Q: The target is a lipocalin-like domain-containing protein from Alistipes.

Target sequence: MNNIKSLIAALAFAGLTACADNSPKTFSGFITDASMNTVTVRALTDESTCTFATTAVDKSDANGLLLGAPVTVDYTGKLKDGAAATKIATDPTYAEAVGKWTMPDPIAPEGVMGVEIMVEGAARSINMATLVYTSWELQGEADKILLKGQSLGNGQTIDFTQTGMIAKTADGNYTLTIEGTGTVYTKARQ

Starting minibinder: MIPLRELFRNLVKWVKENKGVDIDPEGSIEENLDEIEKHLEPEFEVPFRMLNELKKMEEEKKQ

Modelled complex:
């Protein structure tokens, strides 16, 4: 959005033109569905949805159209199902985060331990004794995520949160470093 | 699984490097586990995994 600070209330303003509406517009929210030729987005503000046609869209920042990803769709014309998307951009940290994050198991080095981060905020532990991951979320800061779960120790179960920092490695892979503990996981190959 | 003595040495090294506590890596495993545990928090998954396995194996030796 440029210097006009009214967000997407432009639905009402787009309806004011007497000609074909060629003004570039955006629709922002979360991906709820995707097909080869469509993406469906639910808006944050009012839970309205729109399914956009993606047949001629710029997908350079689309990051695979993962379910639950924060997304901005550029489109022209009226906002209705079937509107033609011209560009789709999703949060790149969301795409970086989704996957299995592992390190060698210190007891049995042929195995791994870690955390799997899944679409729509789900997470689970891989071969861990004390940390039972259950969920994750973006924090609104690039390469930073919040992991949540339950910690098991000394006969107690305690809710925990951890901040994770994602970094690119020189060989084009990723690490996830847990703040506080300094534990480092590597993203497992697809 | 790596040998128990190696696992204990790795845990002792971790505690020295991260908590500044000196424990003899060649000393008695059973006698030192409670001291090591005092310095661990559950968010340190790796040393807790090592500690729990050592405790399990020491209990199995008594069988």
């Amino acid at each position: 959005m440029n210097n006009i600070k009214s967000l997407i209330a432009a639905l009402a303003f787009a309806g004011l033109t007497a000609c074909a509406d060629n003004s570039p517009k955006t629709f922002s929210g979360f991906i709820t569905d995707a097909s080869m030729n469509t993406v469906t987005v639910r808006a944050l503000t009012d839970e309205s949805t729109c399914t956009f046609a993606t047949t001629a869209v710029d997908k350079s920042d689309a990051n695979g159209l993962l379910l639950g990803a924060p997304v901005t769709v550029d489109y022209t014309g009226k906002l209705k199902d079937g509107a033609a998307a011209t560009k789709i951009a999703t949060d790149p940290t969301y795409a970086e985060a989704v996957g299995k994050w592992t390190m060698p198991d210190p007891i049995a080095p042929e195995g791994v331990m870690g955390v799997e981060i899944m679409v729509e905020g789900a997470a689970r532990s891989i071969n861990m004794a004390t940390l039972v991951y259950t969920s994750w979320e973006l924090q609104g800061e690039a390469d930073k995520i919040l992991l949540k779960g339950q910690s098991l120790g000394n006969g107690q179960t305690i809710d925990f949160t951890q901040t994770g920092m994602i970094a690119k490695t020189a060989d084009g892979n990723y690490t996830l470093t847990i703040e506080g503990t300094g534990t480092v996981y590597t993203k497992a190959r697809q | 699984m790596i040998p128990l003595r190696e696992l204990f040495r790795n845990l002792v090294k971790w505690v020295k490097e991260n908590k500044g506590v000196d424990i003899d890596p060649e000393g008695s495993i059973e006698e030192n586990l409670d001291e090591i545990e005092k310095h661990l928090e559950p968010e340190f998954e790796v040393p807790f995994r090592m500690l729990n396995e050592l405790k399990k194996m020491e209990e199995e030796k008594k069988q």

A: All structures and binding outcomes here are predicted, not measured.

Q: Binder N18, in helix 1, has no steady contact with the target. How would binding shift with N18I?

A: It is predicted to weaken, so the start remains the working design. The candidate cannot be placed on the target with confidence, and contacts offer no explanation.

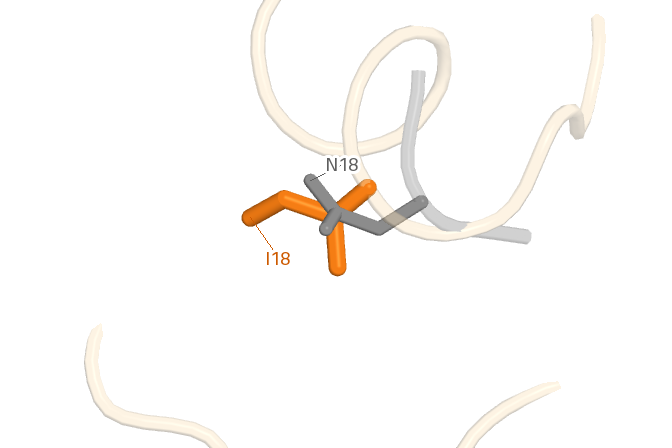
N18I laid onto the earlier pose, with the old side chain gray and the new orange; target residues, blue in close-ups, are too distant to appear. In every panel, a dashed line is a polar contact in that particular model; the text follows the consensus of the predictions, so the two can differ.

Q: Binder I2 makes a backbone-to-backbone hydrogen bond with target I107 and rests against P109. Should I2V bind worse?

A: No, predicted binding is about the same, and the mutation is set aside. Valine keeps both contacts, suggesting that isoleucine's extra carbon adds little.

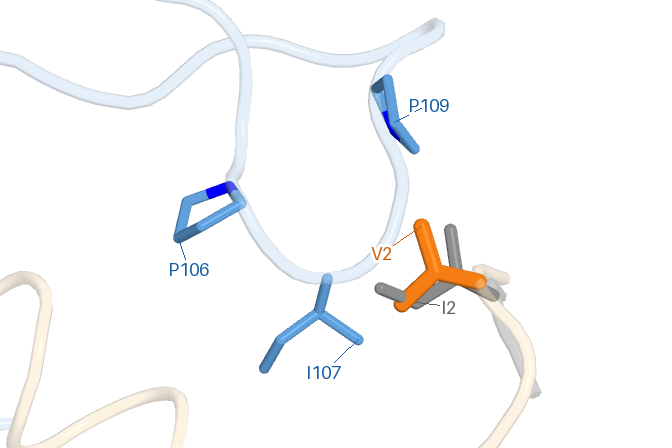
I2V beside target P106, I107 and P109.

Q: In helix 3, binder E45 lies against target M113 and M128 and hydrogen-bonds to the backbone of A129, T130 and L131. Binder F48 touches target T130. Could E45D/F48L weaken the interaction?

A: Yes, it is expected to, and no reliable pose emerges. Aspartate may be too short for glutamate's bonds, though either mutation could be responsible.

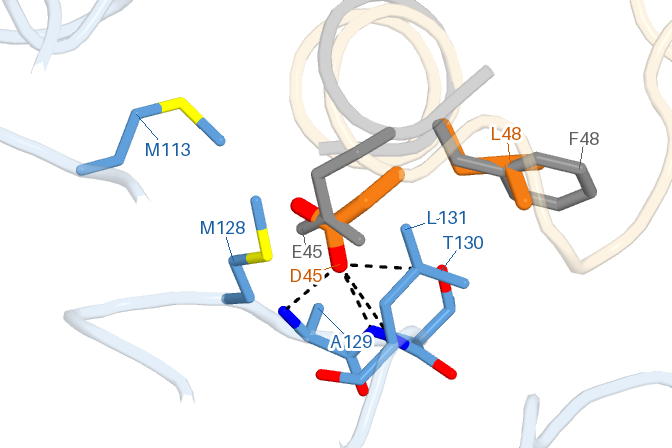
E45D/F48L with target M113 and M128 through L131.

Q: What about I2K/E45D, changing that glutamate and the isoleucine beside target I107 and P109?

A: Predicted binding weakens, again without a trustworthy pose. E45D is common to both candidates and so is a suspect, but lysine may have its own cost.

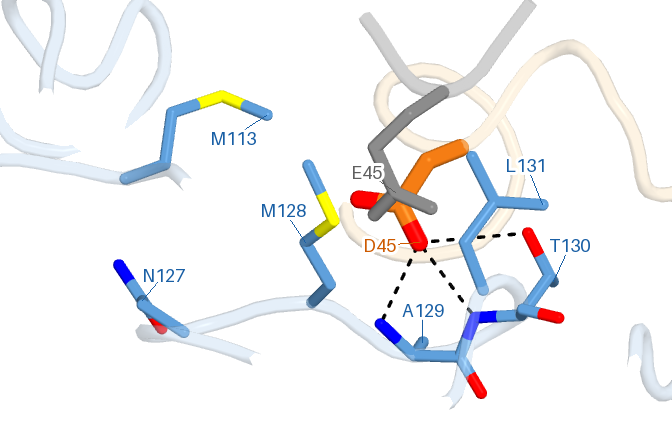
E45D with target M113 and N127 through L131.

Q: Binder E43, in a loop, touches target T181. Should I2V/E43G, which also trims the side chain against target P109, bind worse?

A: No, it is predicted to bind better and becomes the working design. G43 forms a backbone hydrogen bond to target T130, replacing one from binder P42, and binder V2 and L7 settle against target I107. Since I2V alone changes little, E43G probably drives the gain, perhaps by letting the loop bend more freely.

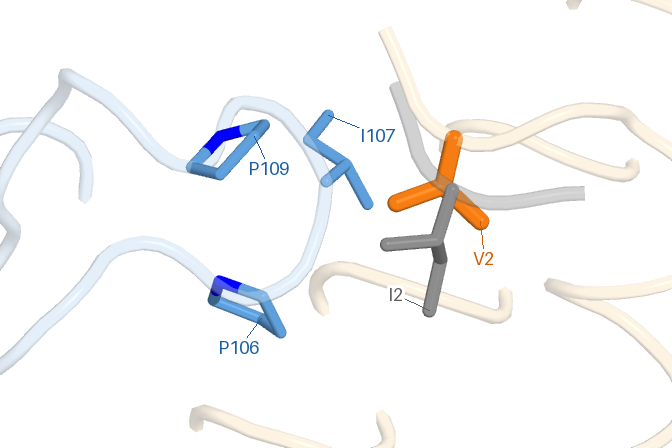
I2V near target P106, I107 and P109.

Q: Could F48N, replacing the binder's ring against target T130, weaken the interaction?

A: Yes, that is the prediction. N48 still touches T130, but binder G43 loses its hydrogen bond there and E45 its packing against that threonine. Asparagine is polar and a poor helix former, so it may unsettle this part of the binder.

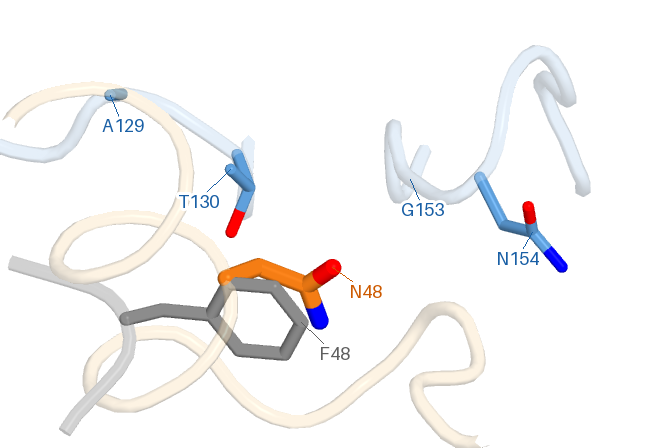
F48N with target A129, T130, G153 and N154.

Q: Binder N18 still lacks a steady target contact. How would binding shift with N18I in this background?

A: It is predicted to strengthen, and N18I joins the working design. I18 meets target T181 and G182, binder W14 hydrogen-bonds to the T181 backbone, and binder G43 switches its bond to target Q162. The same mutation hurts the starting design, so its benefit seems to depend on I2V/E43G, which may help helix 1 approach the target.

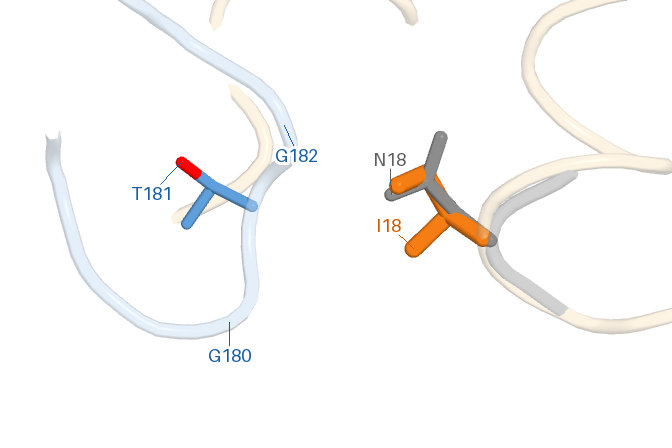
N18I near target G180, T181 and G182, with the old binder laid onto the new pose.

Q: Binder M1 touches target I107, while E45 holds the target backbone at A129 through L131. Should M1Y/E45Q bind worse?

A: Yes, it is computed to be worse than the working design. Y1 touches target I107 and A108, while Q45 trades the backbone bonds for bonds to target Y133, Q162 and Y185. A neutral amide probably suits a run of backbone NH groups less well than a carboxylate does, though M1Y may contribute.

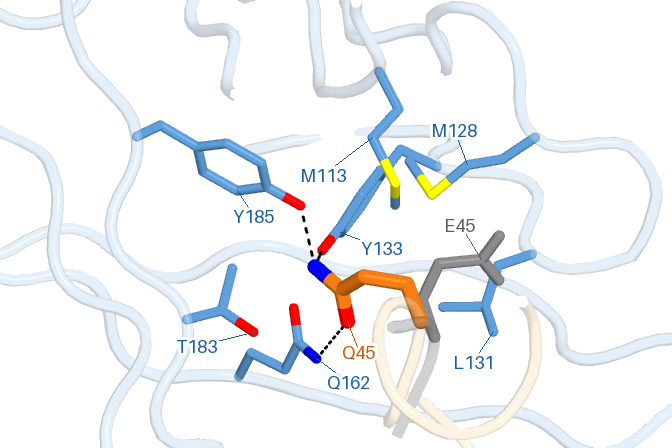
E45Q among target M128, L131, Y133, Q162 and Y185.

Q: Binder W14 leans on target T181 and bonds to its backbone. Could W14Y/E45D, which also shortens the backbone-binding glutamate, weaken the interaction?

A: Yes, weaker binding is expected. Y14 has no steady contact, and D45 keeps bonds to target A129 and T130 but loses L131 and M113. Both replacements may lack the necessary reach.

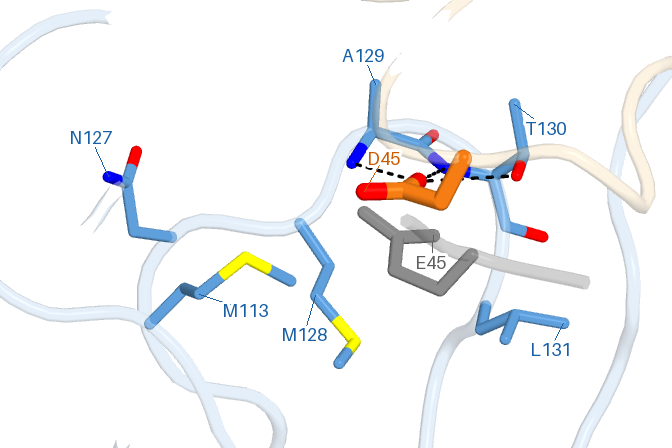
E45D beside target M113 and N127 through L131.

Q: Next to E45 and its hydrogen bonds, binder V46 nestles against target M103 and M113. How would binding shift with E45F/V46H?

A: It is predicted to weaken greatly, with no dependable pose. Phenylalanine cannot make the carboxylate's bonds, and histidine may be too large or polar for the methionine patch.

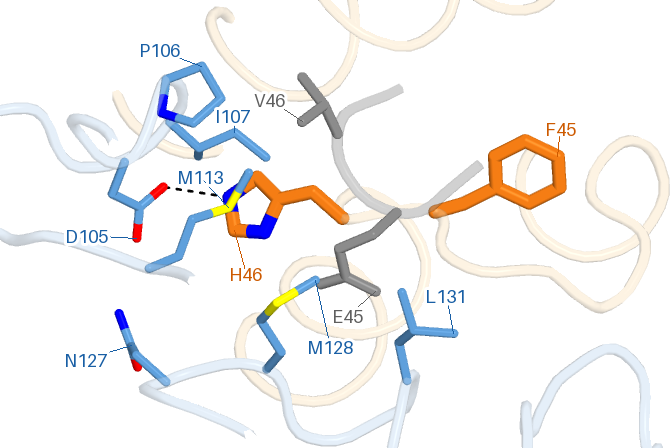
E45F/V46H with target P106, M113, M128 and L131.

Q: Binder L7, in helix 1, only grazes target P106. Should L7I bind worse?

A: No, it is modelled as about the same, so leucine stays. I7 touches target I107, but exchanging similar hydrophobic residues here apparently matters little.

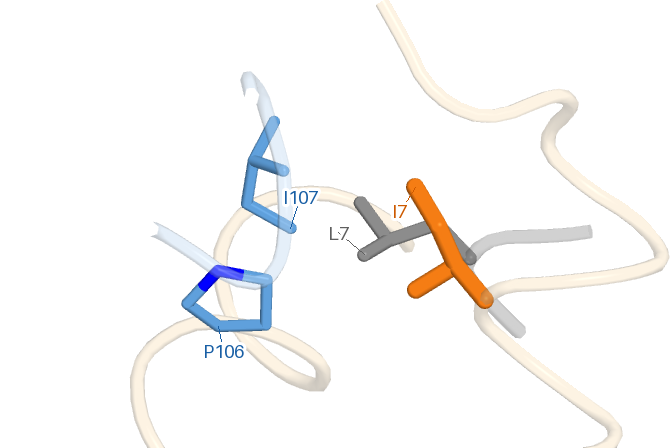
L7I beside target P106 and I107.

Q: Binder R49 forms a salt bridge with target D105 and touches I107 and M113, while binder V46 sits on the methionine patch. Could V46L/R49Y weaken the interaction?

A: Yes, the prediction is weaker. Y49 makes broad contact and hydrogen-bonds to target D105, but the salt bridge is gone, and L46 exchanges target M103 for P106. Lost charge pairing or a poorer fit could outweigh the added contact.

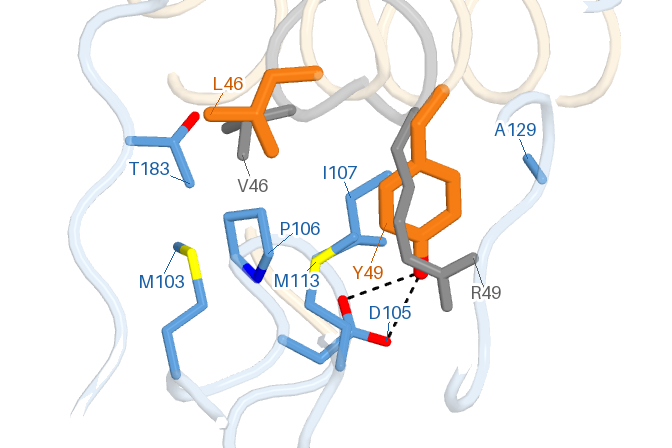
V46L/R49Y with target M103, D105, P106, I107 and M113.

Q: Binder M1 rests on target I107, and binder F44 on target T181. How would binding shift with M1K/F44S?

A: It is expected to weaken. K1 still reaches I107, but S44 hardly meets T181, and binder I18 loses that contact too. Removing the ring may loosen this patch, although the lysine's effect cannot be separated.

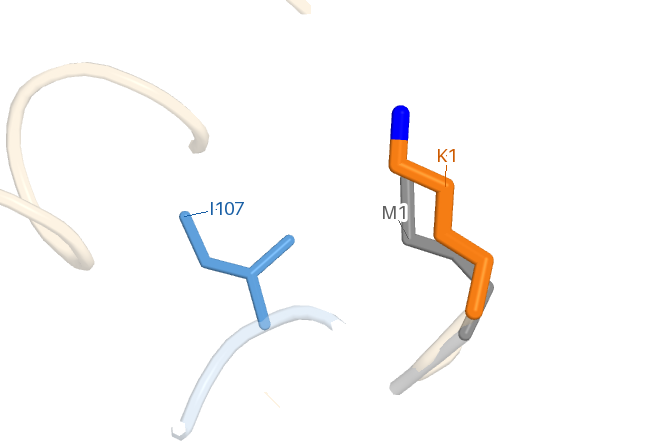
M1K beside target I107.

Q: Should E45V/V46F bind worse, given the glutamate's bonds to the target backbone and the valine's place against target M103 and M113?

A: Yes, far worse in the prediction, which finds no convincing placement. A valine side chain cannot hydrogen-bond, and phenylalanine may crowd the methionines.

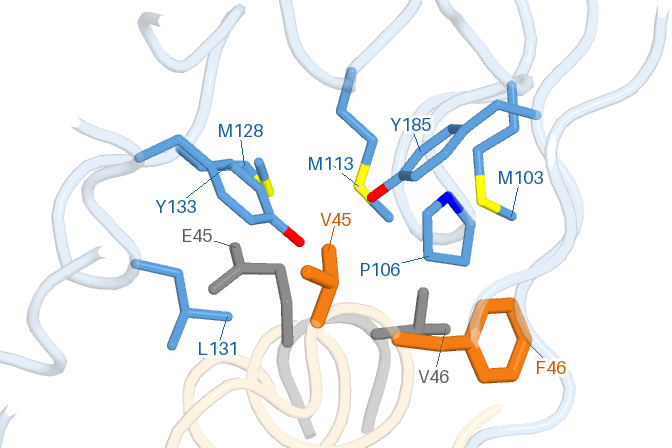
E45V/V46F among target M103, M113, M128 and L131.

Q: Binder V2 contacts target I107 and P109, and the backbone of binder G43 bonds to target Q162. Could V2L/G43W weaken the interaction?

A: Yes, a large loss is predicted. L2 keeps the backbone bond to I107 but no longer packs against it. W43 loses the Q162 bond and merely brushes target L131, S151 and I158, while binder I18, V46 and M50 shed contacts. A bulky residue may distort the loop, though V2L could share the blame.

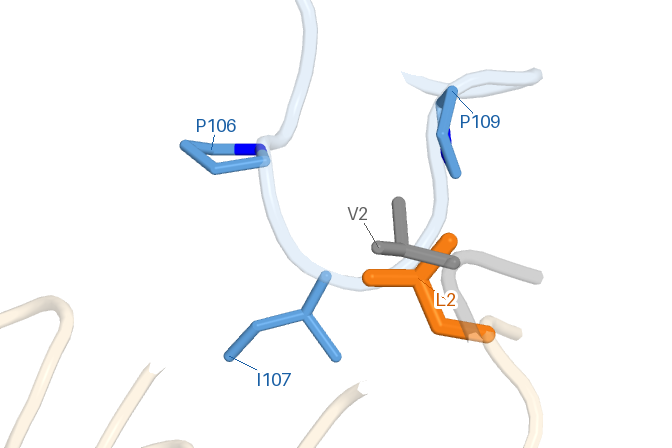
V2L near target P106, I107 and P109.

Q: Binder F48 lies on target T130, and binder R49 pairs with target D105. How would binding shift with F48I/R49K?

A: It is predicted to strengthen, and both mutations enter the working design. K49 keeps the salt bridge and adds hydrogen bonds to target N127, including its backbone. I48 only skims T130, and binder V46 regains target P106. Lysine may fit this polar site better, but neither mutation can be credited alone.

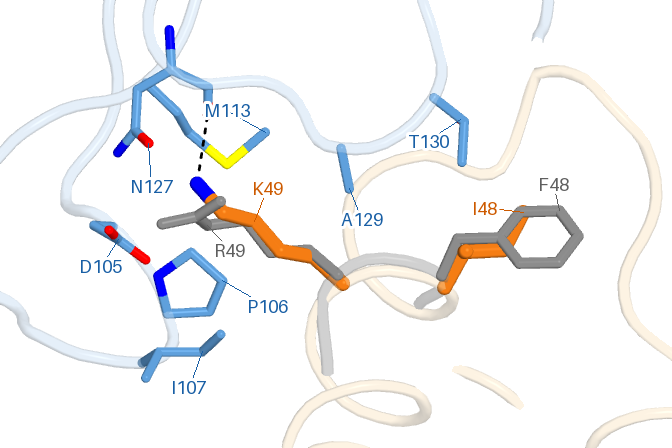
F48I/R49K with target D105, I107, N127 and T130.

Q: Binder W14 now touches target G182, and binder P42 just grazes target S151 and I158. Should W14T/P42V bind worse?

A: No, predicted binding is about the same, and the working design stands. T14 has no steady contact, and V42 lightly brushes target S151, I158 and F160. Neither position seems to carry much of the interface.

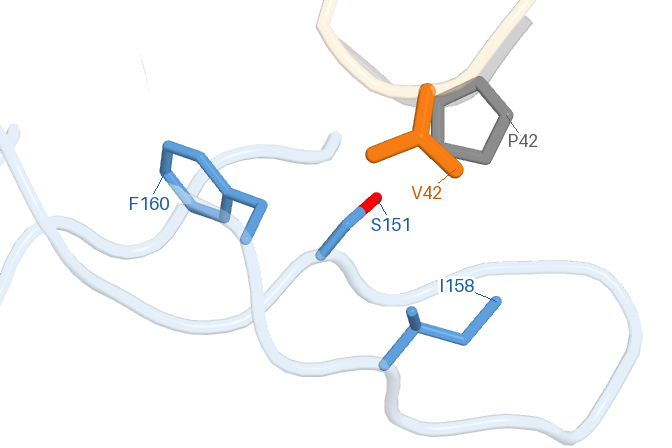
P42V near target S151, I158 and F160.

Q: Which design comes out best overall?

A: The one carrying I2V/N18I/E43G/F48I/R49K. It is predicted to bind far better than the start, with a confidently modelled interface.

Its sequence: MVPLRELFRNLVKWVKEIKGVDIDPEGSIEENLDEIEKHLEPGFEVPIKMLNELKKMEEEKKQ

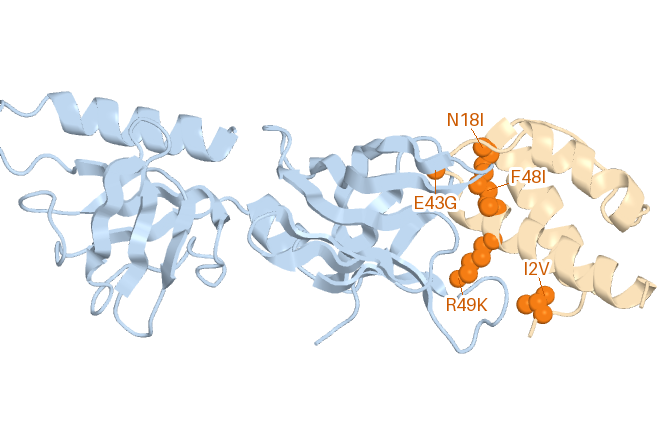
The final complex, with the target pale blue, the binder pale orange and side chains that differ from the start as orange spheres.

Q: What does this target want from a binder?

A: The predictions favor glutamate at binder position 45, reaching the target backbone at A129 through L131. Every candidate replacing it fares worse, though each carries a second mutation. They also favor a compact hydrophobic residue at 46 against target M103, P106 and M113, and a positive charge at 49 for target D105, with lysine also reaching N127.

Around that core, binder position 2 supplies a backbone bond to target I107, with valine or isoleucine serving about equally. The favored design has glycine at 43, phenylalanine at 44 against target T181, and a hydrophobic residue at 48. Isoleucine at 18 helps once I2V/E43G is present, although its direct contacts do not persist in the final model.

The predictions argue against asparagine at 48 and, on the evidence of paired mutations, against shortening or neutralizing E45, adding bulk at 43 or 46, or removing the charge at 49.